Researcher: The target is a bacterial MmcQ-like protein, possibly just one domain of it, and the binder is a nanobody.

The target sequence is MTKRQLINYCLEHYDCILDYPFDEVTAVMKLTANQKMFALIAERNESVYINLKCNPDEALILRDQFGCITEGYHMNKKHWNTVIQDGDVPFELVQTMMDNSYDLVKPKMKK

The starting nanobody is QVQLVESGGGLVQAGGSLRLSCAASGITDIILAMGWYRQAPGKERELVAGIIFLDGRTYYADSVKGRFTISRDNAKNTVYLQMNSLKPEDTAVYYCAALVADEDLLEYWGQGTQVTVSS

Where do they meet?

Modeller: On target strands carrying Lys30, Lys53 and Trp80, and loops including Pro21 to Thr26, Lys36, Met37 and Tyr73 to Asn76. All three nanobody CDRs and a little framework make contact. Numbering is sequential along each chain, not an antibody scheme. Every structure here is computed, and every effect on binding is predicted from those structures rather than measured.

Researcher: What happens in the nanobody's CDR2 with leucine 54 to valine and glycine 56 to aspartate?

Modeller: Predicted affinity rises, and this mutant becomes the working design. Leu54 lies against the target's Arg44 and His74, while the shorter valine meets Tyr73 and His74. Position 56 has no steady contact before or after. Valine may fit the aromatic rings better, but neither mutation is tested alone.

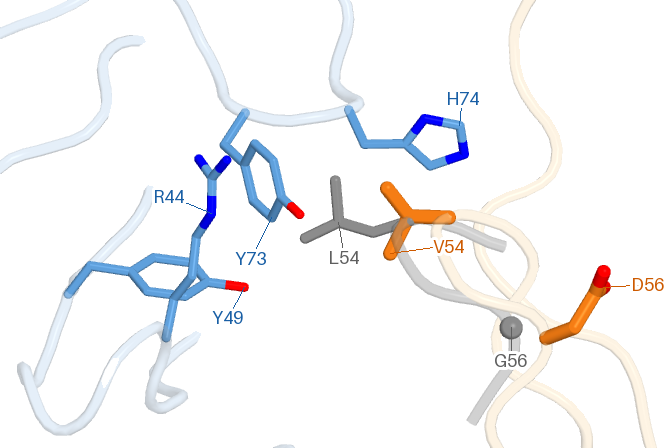
Leucine 54 to valine and glycine 56 to aspartate near target Arg44, Tyr73 and His74, with old side chains gray, new ones orange and target residues blue. In every panel, a dashed line is a polar contact in that particular model; the text counts only contacts that most of the models share.

Researcher: And valine 54 to phenylalanine, with aspartate 104 to glutamate in CDR3?

Modeller: The pair lowers predicted affinity. Phe54 keeps the target's His74 but loses Tyr73. Asp104 forms salt bridges with target Lys36 and Lys53, whereas the longer glutamate keeps only the Lys53 bridge. Either loss could contribute.

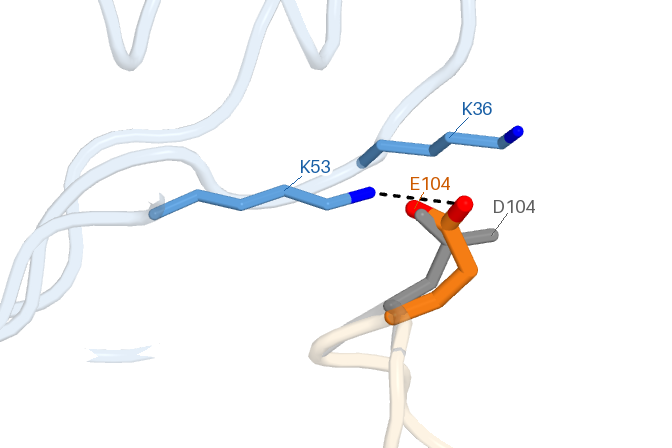
Aspartate 104 to glutamate beside target Lys36 and Lys53.

Researcher: What about leucine 106 to proline in CDR3?

Modeller: Predicted affinity falls sharply. Leu106 rests against the target's Lys36, but with proline there is no reliable docked arrangement. Its rigid ring may distort the backbone beside nanobody Leu105, which hydrogen-bonds to the main chain of target Met37.

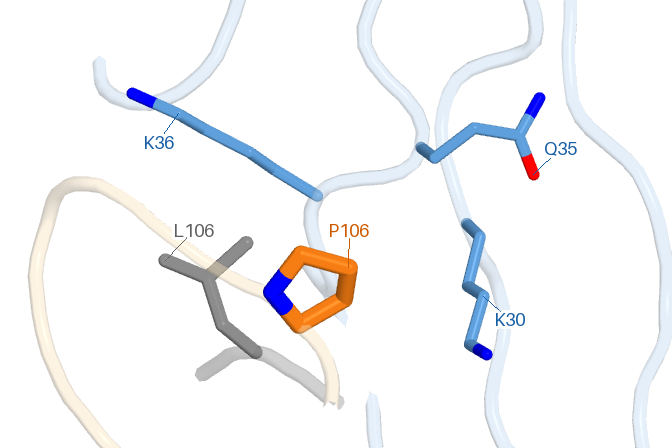
Leucine 106 to proline near target Lys30, Gln35 and Lys36.

Researcher: Suppose aspartate 104 to glutamate comes with leucine 106 to isoleucine.

Modeller: That mutant falls in predicted affinity. Glu104 again bridges only to the target's Lys53, and now neither position holds Lys36. Isoleucine branches closer to the backbone than leucine, so it may fail to reach the lysine's nonpolar stem.

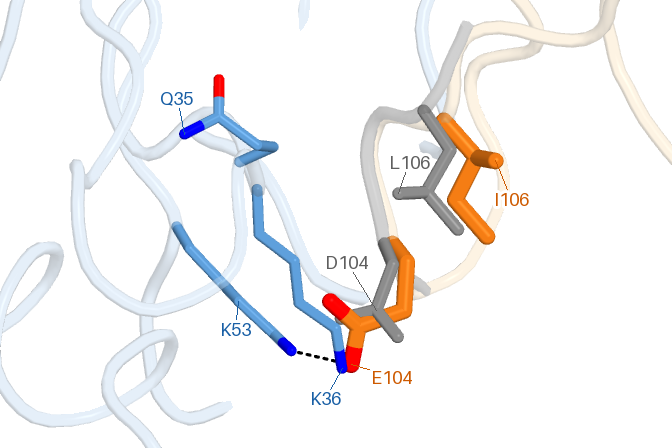
Aspartate 104 to glutamate and leucine 106 to isoleucine near target Lys36 and Lys53.

Researcher: How do alanine 98 to serine and alanine 101 to glutamate fare in CDR3?

Modeller: Predicted affinity falls. Either residue at 98 only grazes the target's Phe22. Ala101 touches target Met75, and glutamate adds hydrogen bonds to Trp80 and the Asn76 backbone. Meanwhile, nanobody Leu105 loses target Leu40. Partly burying a charge may cost more than the new bonds repay.

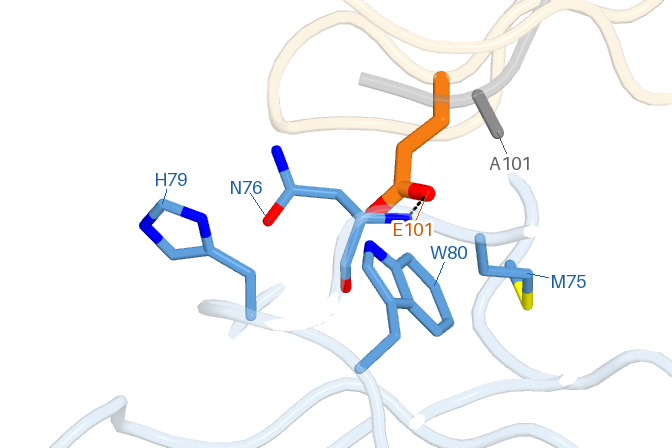
Alanine 101 to glutamate among target Met75, Asn76, His79 and Trp80.

Researcher: And alanine 98 to leucine with glutamate 103 to serine?

Modeller: There is a large fall in predicted affinity. Leu98 still only brushes the target's Phe22. Ser103 retains glutamate's contact with target His79 and backbone bond to Lys53, but loses the bond to Trp80. Nanobody Leu105 also loses its main-chain pairing with target Met37, suggesting that CDR3 shifts.

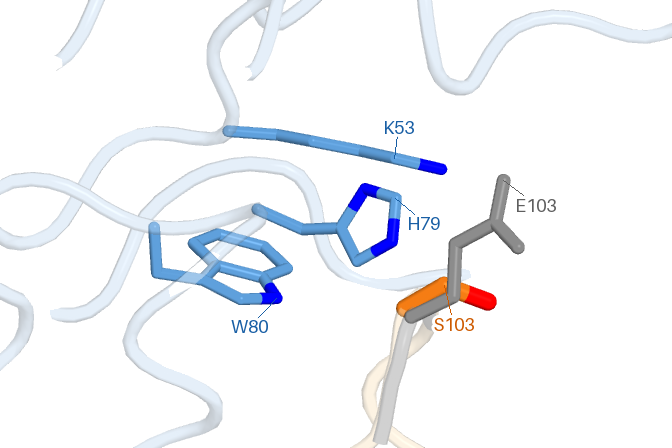
Glutamate 103 to serine near target Lys53, His79 and Trp80.

Researcher: What of phenylalanine 53 to leucine in CDR2, with leucine 99 to glycine in CDR3?

Modeller: Predicted affinity falls steeply, and the complex cannot be modelled with confidence. In the working design, Phe53 skims the target's His74, while Leu99 covers its Phe22 and Met37. Glycine would remove that hydrophobic cover and loosen the loop, a plausible but unisolated cause.

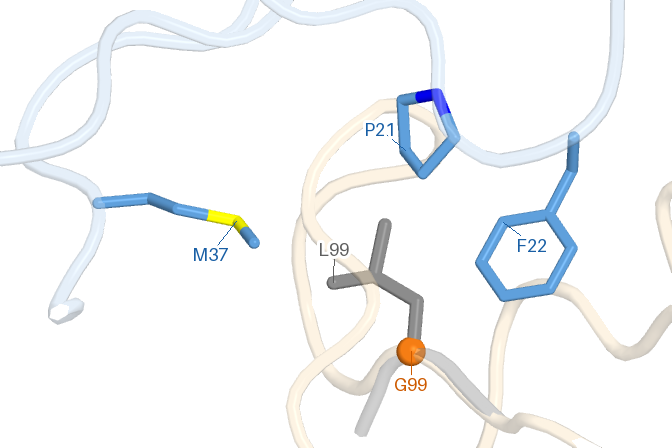
Leucine 99 to glycine, laid onto the working design's pose, near target Pro21, Phe22 and Met37.

Researcher: Take phenylalanine 53 to tyrosine and leucine 106 to histidine.

Modeller: Together they bring predicted affinity far down. Tyr53 is as marginal against the target's His74 as phenylalanine. His106 loses target Lys36, and nanobody Asp102 and Glu103 lose backbone bonds to target Trp80 and Lys53, respectively. The more polar ring at 106 may unsettle this stretch.

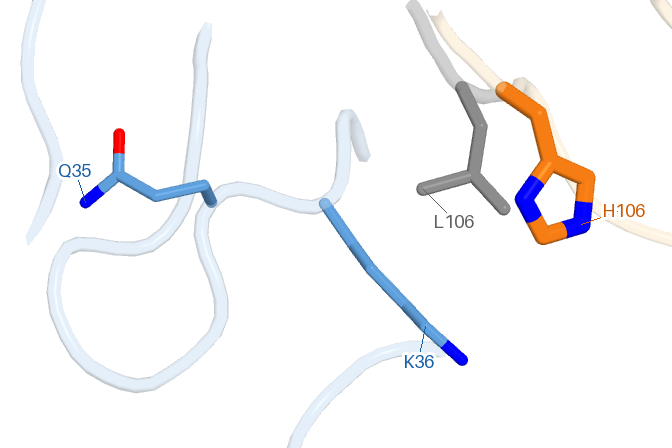
Leucine 106 to histidine beside target Gln35 and Lys36.

Researcher: What does aspartate 104 to glycine do alone?

Modeller: Predicted affinity drops heavily, and no dependable pose emerges. Glycine removes the carboxylate that bridges the target's Lys36 and Lys53. That suggests an electrostatic anchor, although added backbone flexibility could also matter.

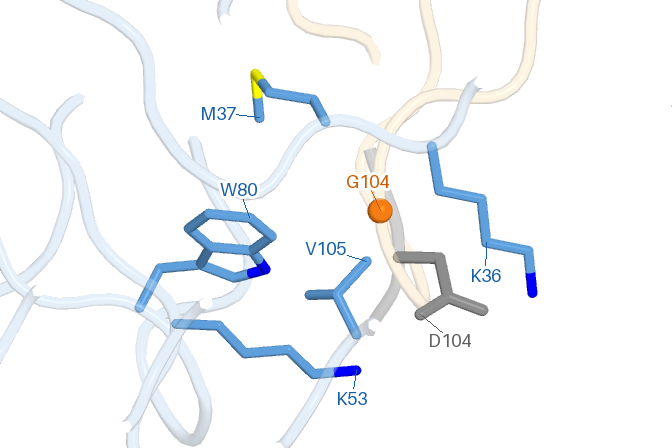
Aspartate 104 to glycine near target Lys36, Met37, Lys53 and Trp80.

Researcher: How about alanine 33 to tyrosine in CDR1, with leucine 105 to tryptophan?

Modeller: Predicted affinity is much lower, with the binding geometry left uncertain. Ala33 sits against the target's Phe22, and Leu105 nestles among its Met37, Leu40, Met75 and Trp80. Both mutations put large rings into occupied spaces, so crowding at either is plausible.

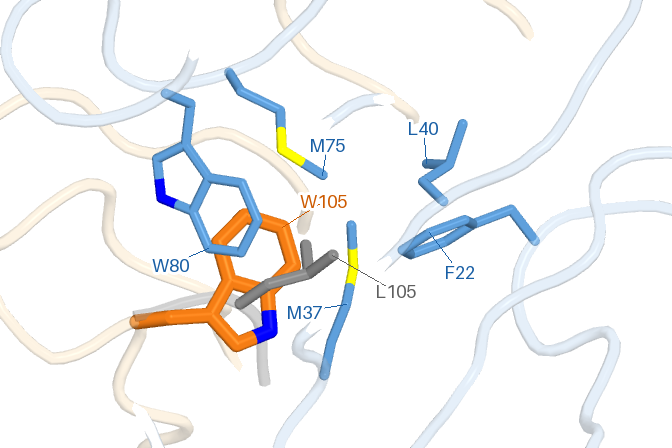
Leucine 105 to tryptophan among target Met37, Leu40, Met75 and Trp80.

Researcher: And glutamate 103 to aspartate with leucine 106 to threonine?

Modeller: Predicted affinity falls with these. Asp103 keeps the backbone bonds to the target's Lys53 and Trp80, and hydrogen-bonds to His79. However, the small, polar Thr106 loses target Lys36, and nanobody Leu105 loses its backbone bond to target Met37. Those losses may outweigh the gain.

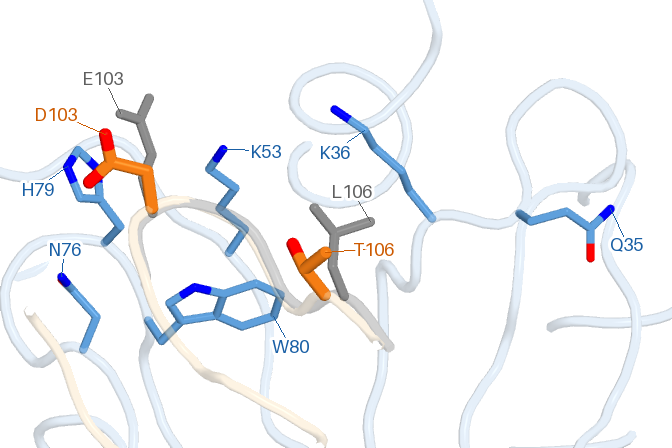
Glutamate 103 to aspartate and leucine 106 to threonine near target Lys36, Lys53, His79 and Trp80.

Researcher: What happens with isoleucine 30 to tyrosine in CDR1?

Modeller: Predicted affinity rises, making this the working design. Isoleucine touches the target's His74 and Met75, whereas tyrosine lies against Met75 and Asn76. Nanobody Asp29 loses its hydrogen bond to target Asn76, but nanobody Asp102 and the Ala101 backbone each gain one. The benefit may come from reorganizing contacts around that asparagine.

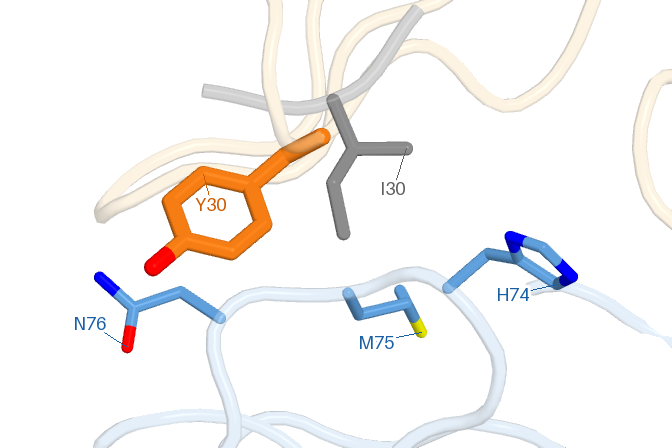
Isoleucine 30 to tyrosine beside target His74, Met75 and Asn76.

Researcher: What about leucine 99 to tyrosine and leucine 105 to tyrosine?

Modeller: This mutant's predicted affinity falls. Tyr99 keeps the target's Phe22 and bonds to the Pro21 backbone, but leaves Met37. Tyr105 touches target Lys30 and Met37, giving up Met75, Trp80 and the main-chain bond to Met37. The rings seem to fit this hydrophobic patch less well than leucines.

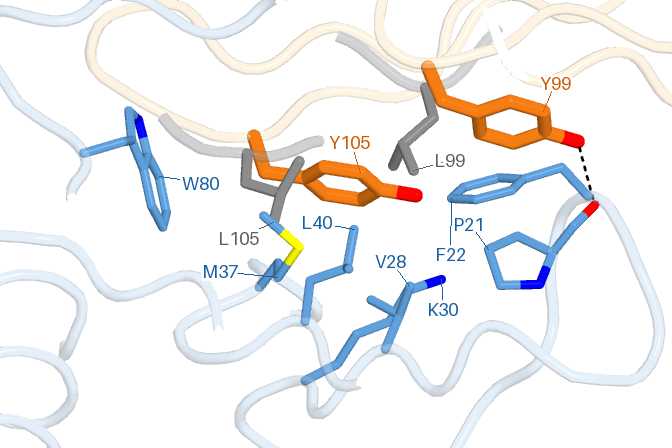
Leucines 99 and 105 to tyrosine near target Pro21, Phe22, Lys30, Met37 and Trp80.

Researcher: And tyrosine 30 to asparagine with leucine 32 to valine, both in CDR1?

Modeller: Predicted affinity rises, so the working design takes both. Asn30 keeps the target's Met75 and Asn76, adding a hydrogen bond to the Asn76 backbone. Val32 keeps Met75 but releases His74, which nanobody Phe53 now engages through packing and a backbone bond. Nanobody Val54 also reaches target Arg44. Smaller CDR1 residues may let CDR2 settle closer, though their contributions cannot be separated.

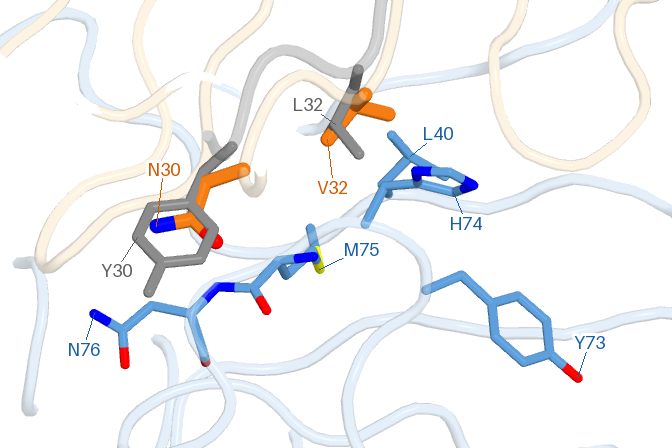
Tyrosine 30 to asparagine and leucine 32 to valine near target His74, Met75 and Asn76.

Researcher: Consider aspartate 29 to glutamate in CDR1 and tyrosine 59 to arginine in CDR2.

Modeller: Predicted affinity falls a long way. Position 29 stays at the fringe of the target's His74. Arg59, like tyrosine, lies against target Asp23 and Glu24, forming no salt bridge despite their opposite charge. These similar contacts leave the fall unexplained.

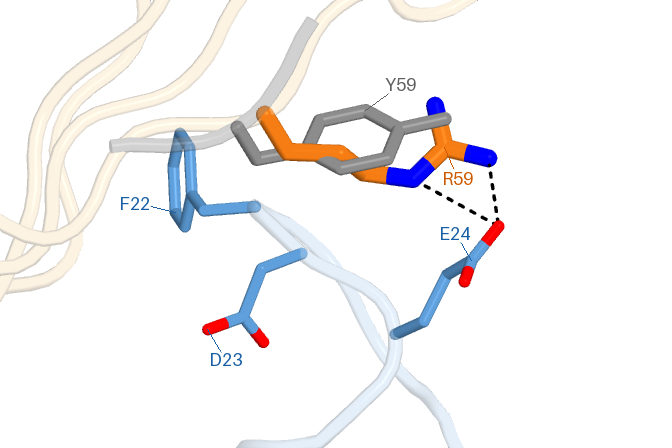
Tyrosine 59 to arginine near target Phe22, Asp23 and Glu24.

Researcher: How do leucine 99 to lysine and alanine 101 to asparagine compare?

Modeller: They cause a steep fall in predicted affinity and yield no trustworthy pose. Lysine would put a charge where leucine meets the target's Phe22 and Met37. Asparagine would add polar bulk where alanine touches target Met75 and pairs with the Asn76 backbone. Either could be disruptive.

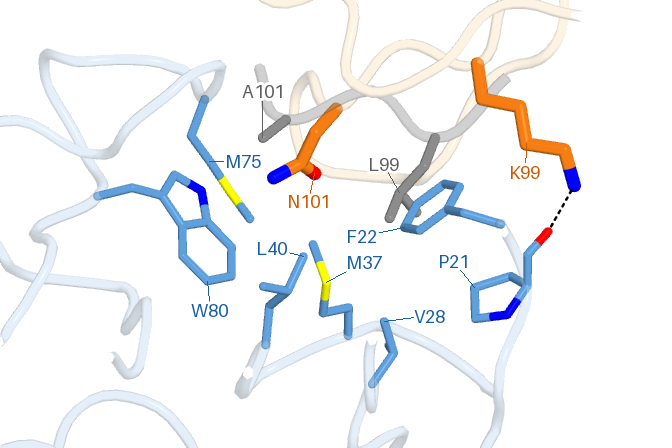
Leucine 99 to lysine and alanine 101 to asparagine near target Phe22, Met37, Met75 and Trp80.

Researcher: And glutamate 103 to glutamine with glutamate 107 to phenylalanine in CDR3?

Modeller: Predicted affinity is essentially unchanged, and the working design stays. Gln103 preserves the contacts with the target's Lys53 and His79. Glu107 bridges to target Lys30 and touches Met37, but sits near the like-charged Asp19. Phenylalanine exchanges all that for packing against Pro21 and Phe22, perhaps an even trade.

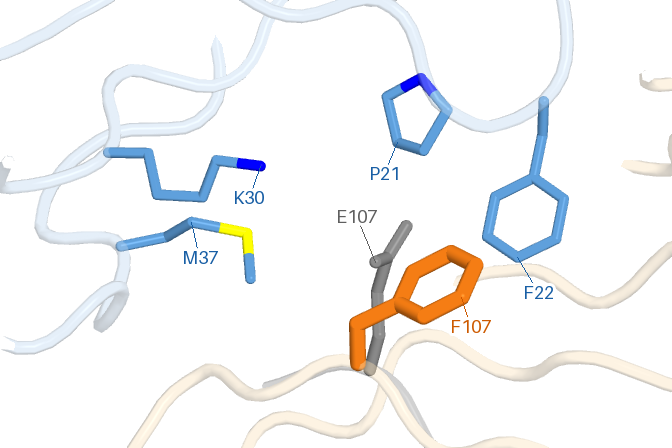
Glutamate 107 to phenylalanine near target Pro21, Phe22, Lys30 and Met37.

Researcher: What about alanine 33 to serine and phenylalanine 53 to isoleucine?

Modeller: Predicted affinity falls sharply. Ser33 still meets the target's Phe22, now bringing a hydroxyl to a nonpolar ring. Ile53 touches target His74 but lacks the backbone bond Phe53 makes. Both may hurt, though such modest contact changes hardly explain so large a fall.

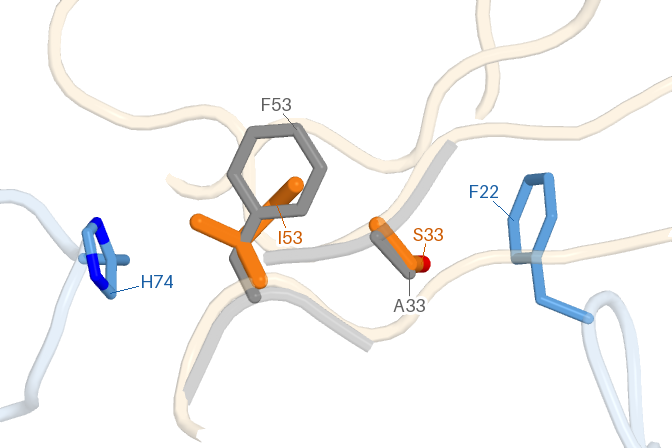
Alanine 33 to serine and phenylalanine 53 to isoleucine near target Phe22 and His74.

Researcher: And glycine 35 to valine in CDR1, with leucine 105 to isoleucine?

Modeller: Predicted affinity falls greatly, and the nanobody's placement becomes uncertain. Gly35 lies just within reach of the target's Phe22, where valine might crowd. Isoleucine's different branching could spoil Leu105's fit among target Met37, Met75 and Trp80.

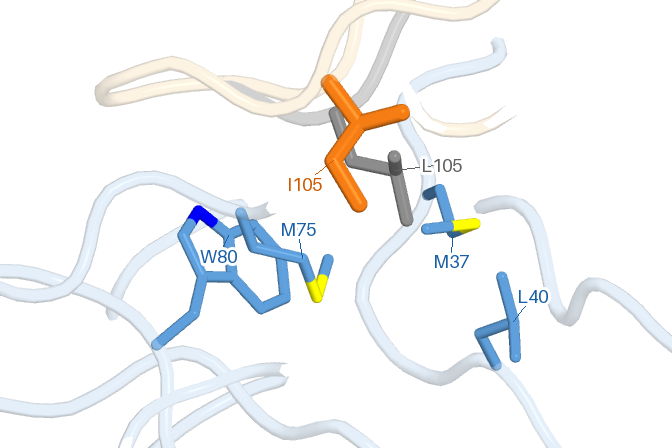
Leucine 105 to isoleucine among target Met37, Leu40, Met75 and Trp80.

Researcher: Which design comes out best overall?

Modeller: The one carrying Asn30, Val32, Val54 and Asp56. Its predicted affinity is far above the start's, and its interface is confidently modelled.

Its sequence is QVQLVESGGGLVQAGGSLRLSCAASGITDNIVAMGWYRQAPGKERELVAGIIFVDDRTYYADSVKGRFTISRDNAKNTVYLQMNSLKPEDTAVYYCAALVADEDLLEYWGQGTQVTVSS

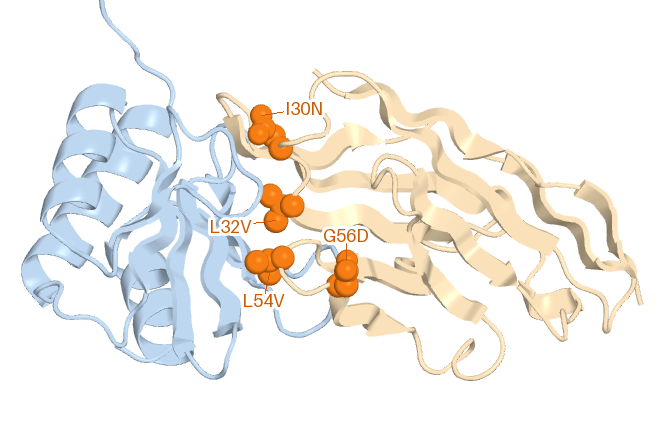
The final complex, with the target pale blue, the nanobody pale orange and side chains differing from the start as orange spheres.

Researcher: What does this target want from a binder?

Modeller: The predictions favor keeping the CDR3 core: Leu99 and Leu105 against the target's hydrophobic patch around Met37, a small Ala101 against its Met75, Asp104 bridging its Lys36 and Lys53, and Leu106 along its Lys36. Main-chain bonds to target Met37 and Asn76 accompany this fit. Nanobody Ala33 meets target Phe22, and Tyr59 lies along target Asp23 and Glu24.

Gains come along the target's Tyr73 to Asn76 loop, where the predictions favor the nanobody's hydrogen-bonding Asn30 and compact Val32 and Val54, alongside its retained Phe53. Nanobody positions 103 and 107 tolerate glutamine and phenylalanine together.

The predictions disfavor glycine at 104 and proline at 106 most clearly, since each is tested alone. Paired mutants also argue against replacing the leucines at 99, 105 and 106, lengthening Asp104 or adding polar bulk at 101, even when a new hydrogen bond appears.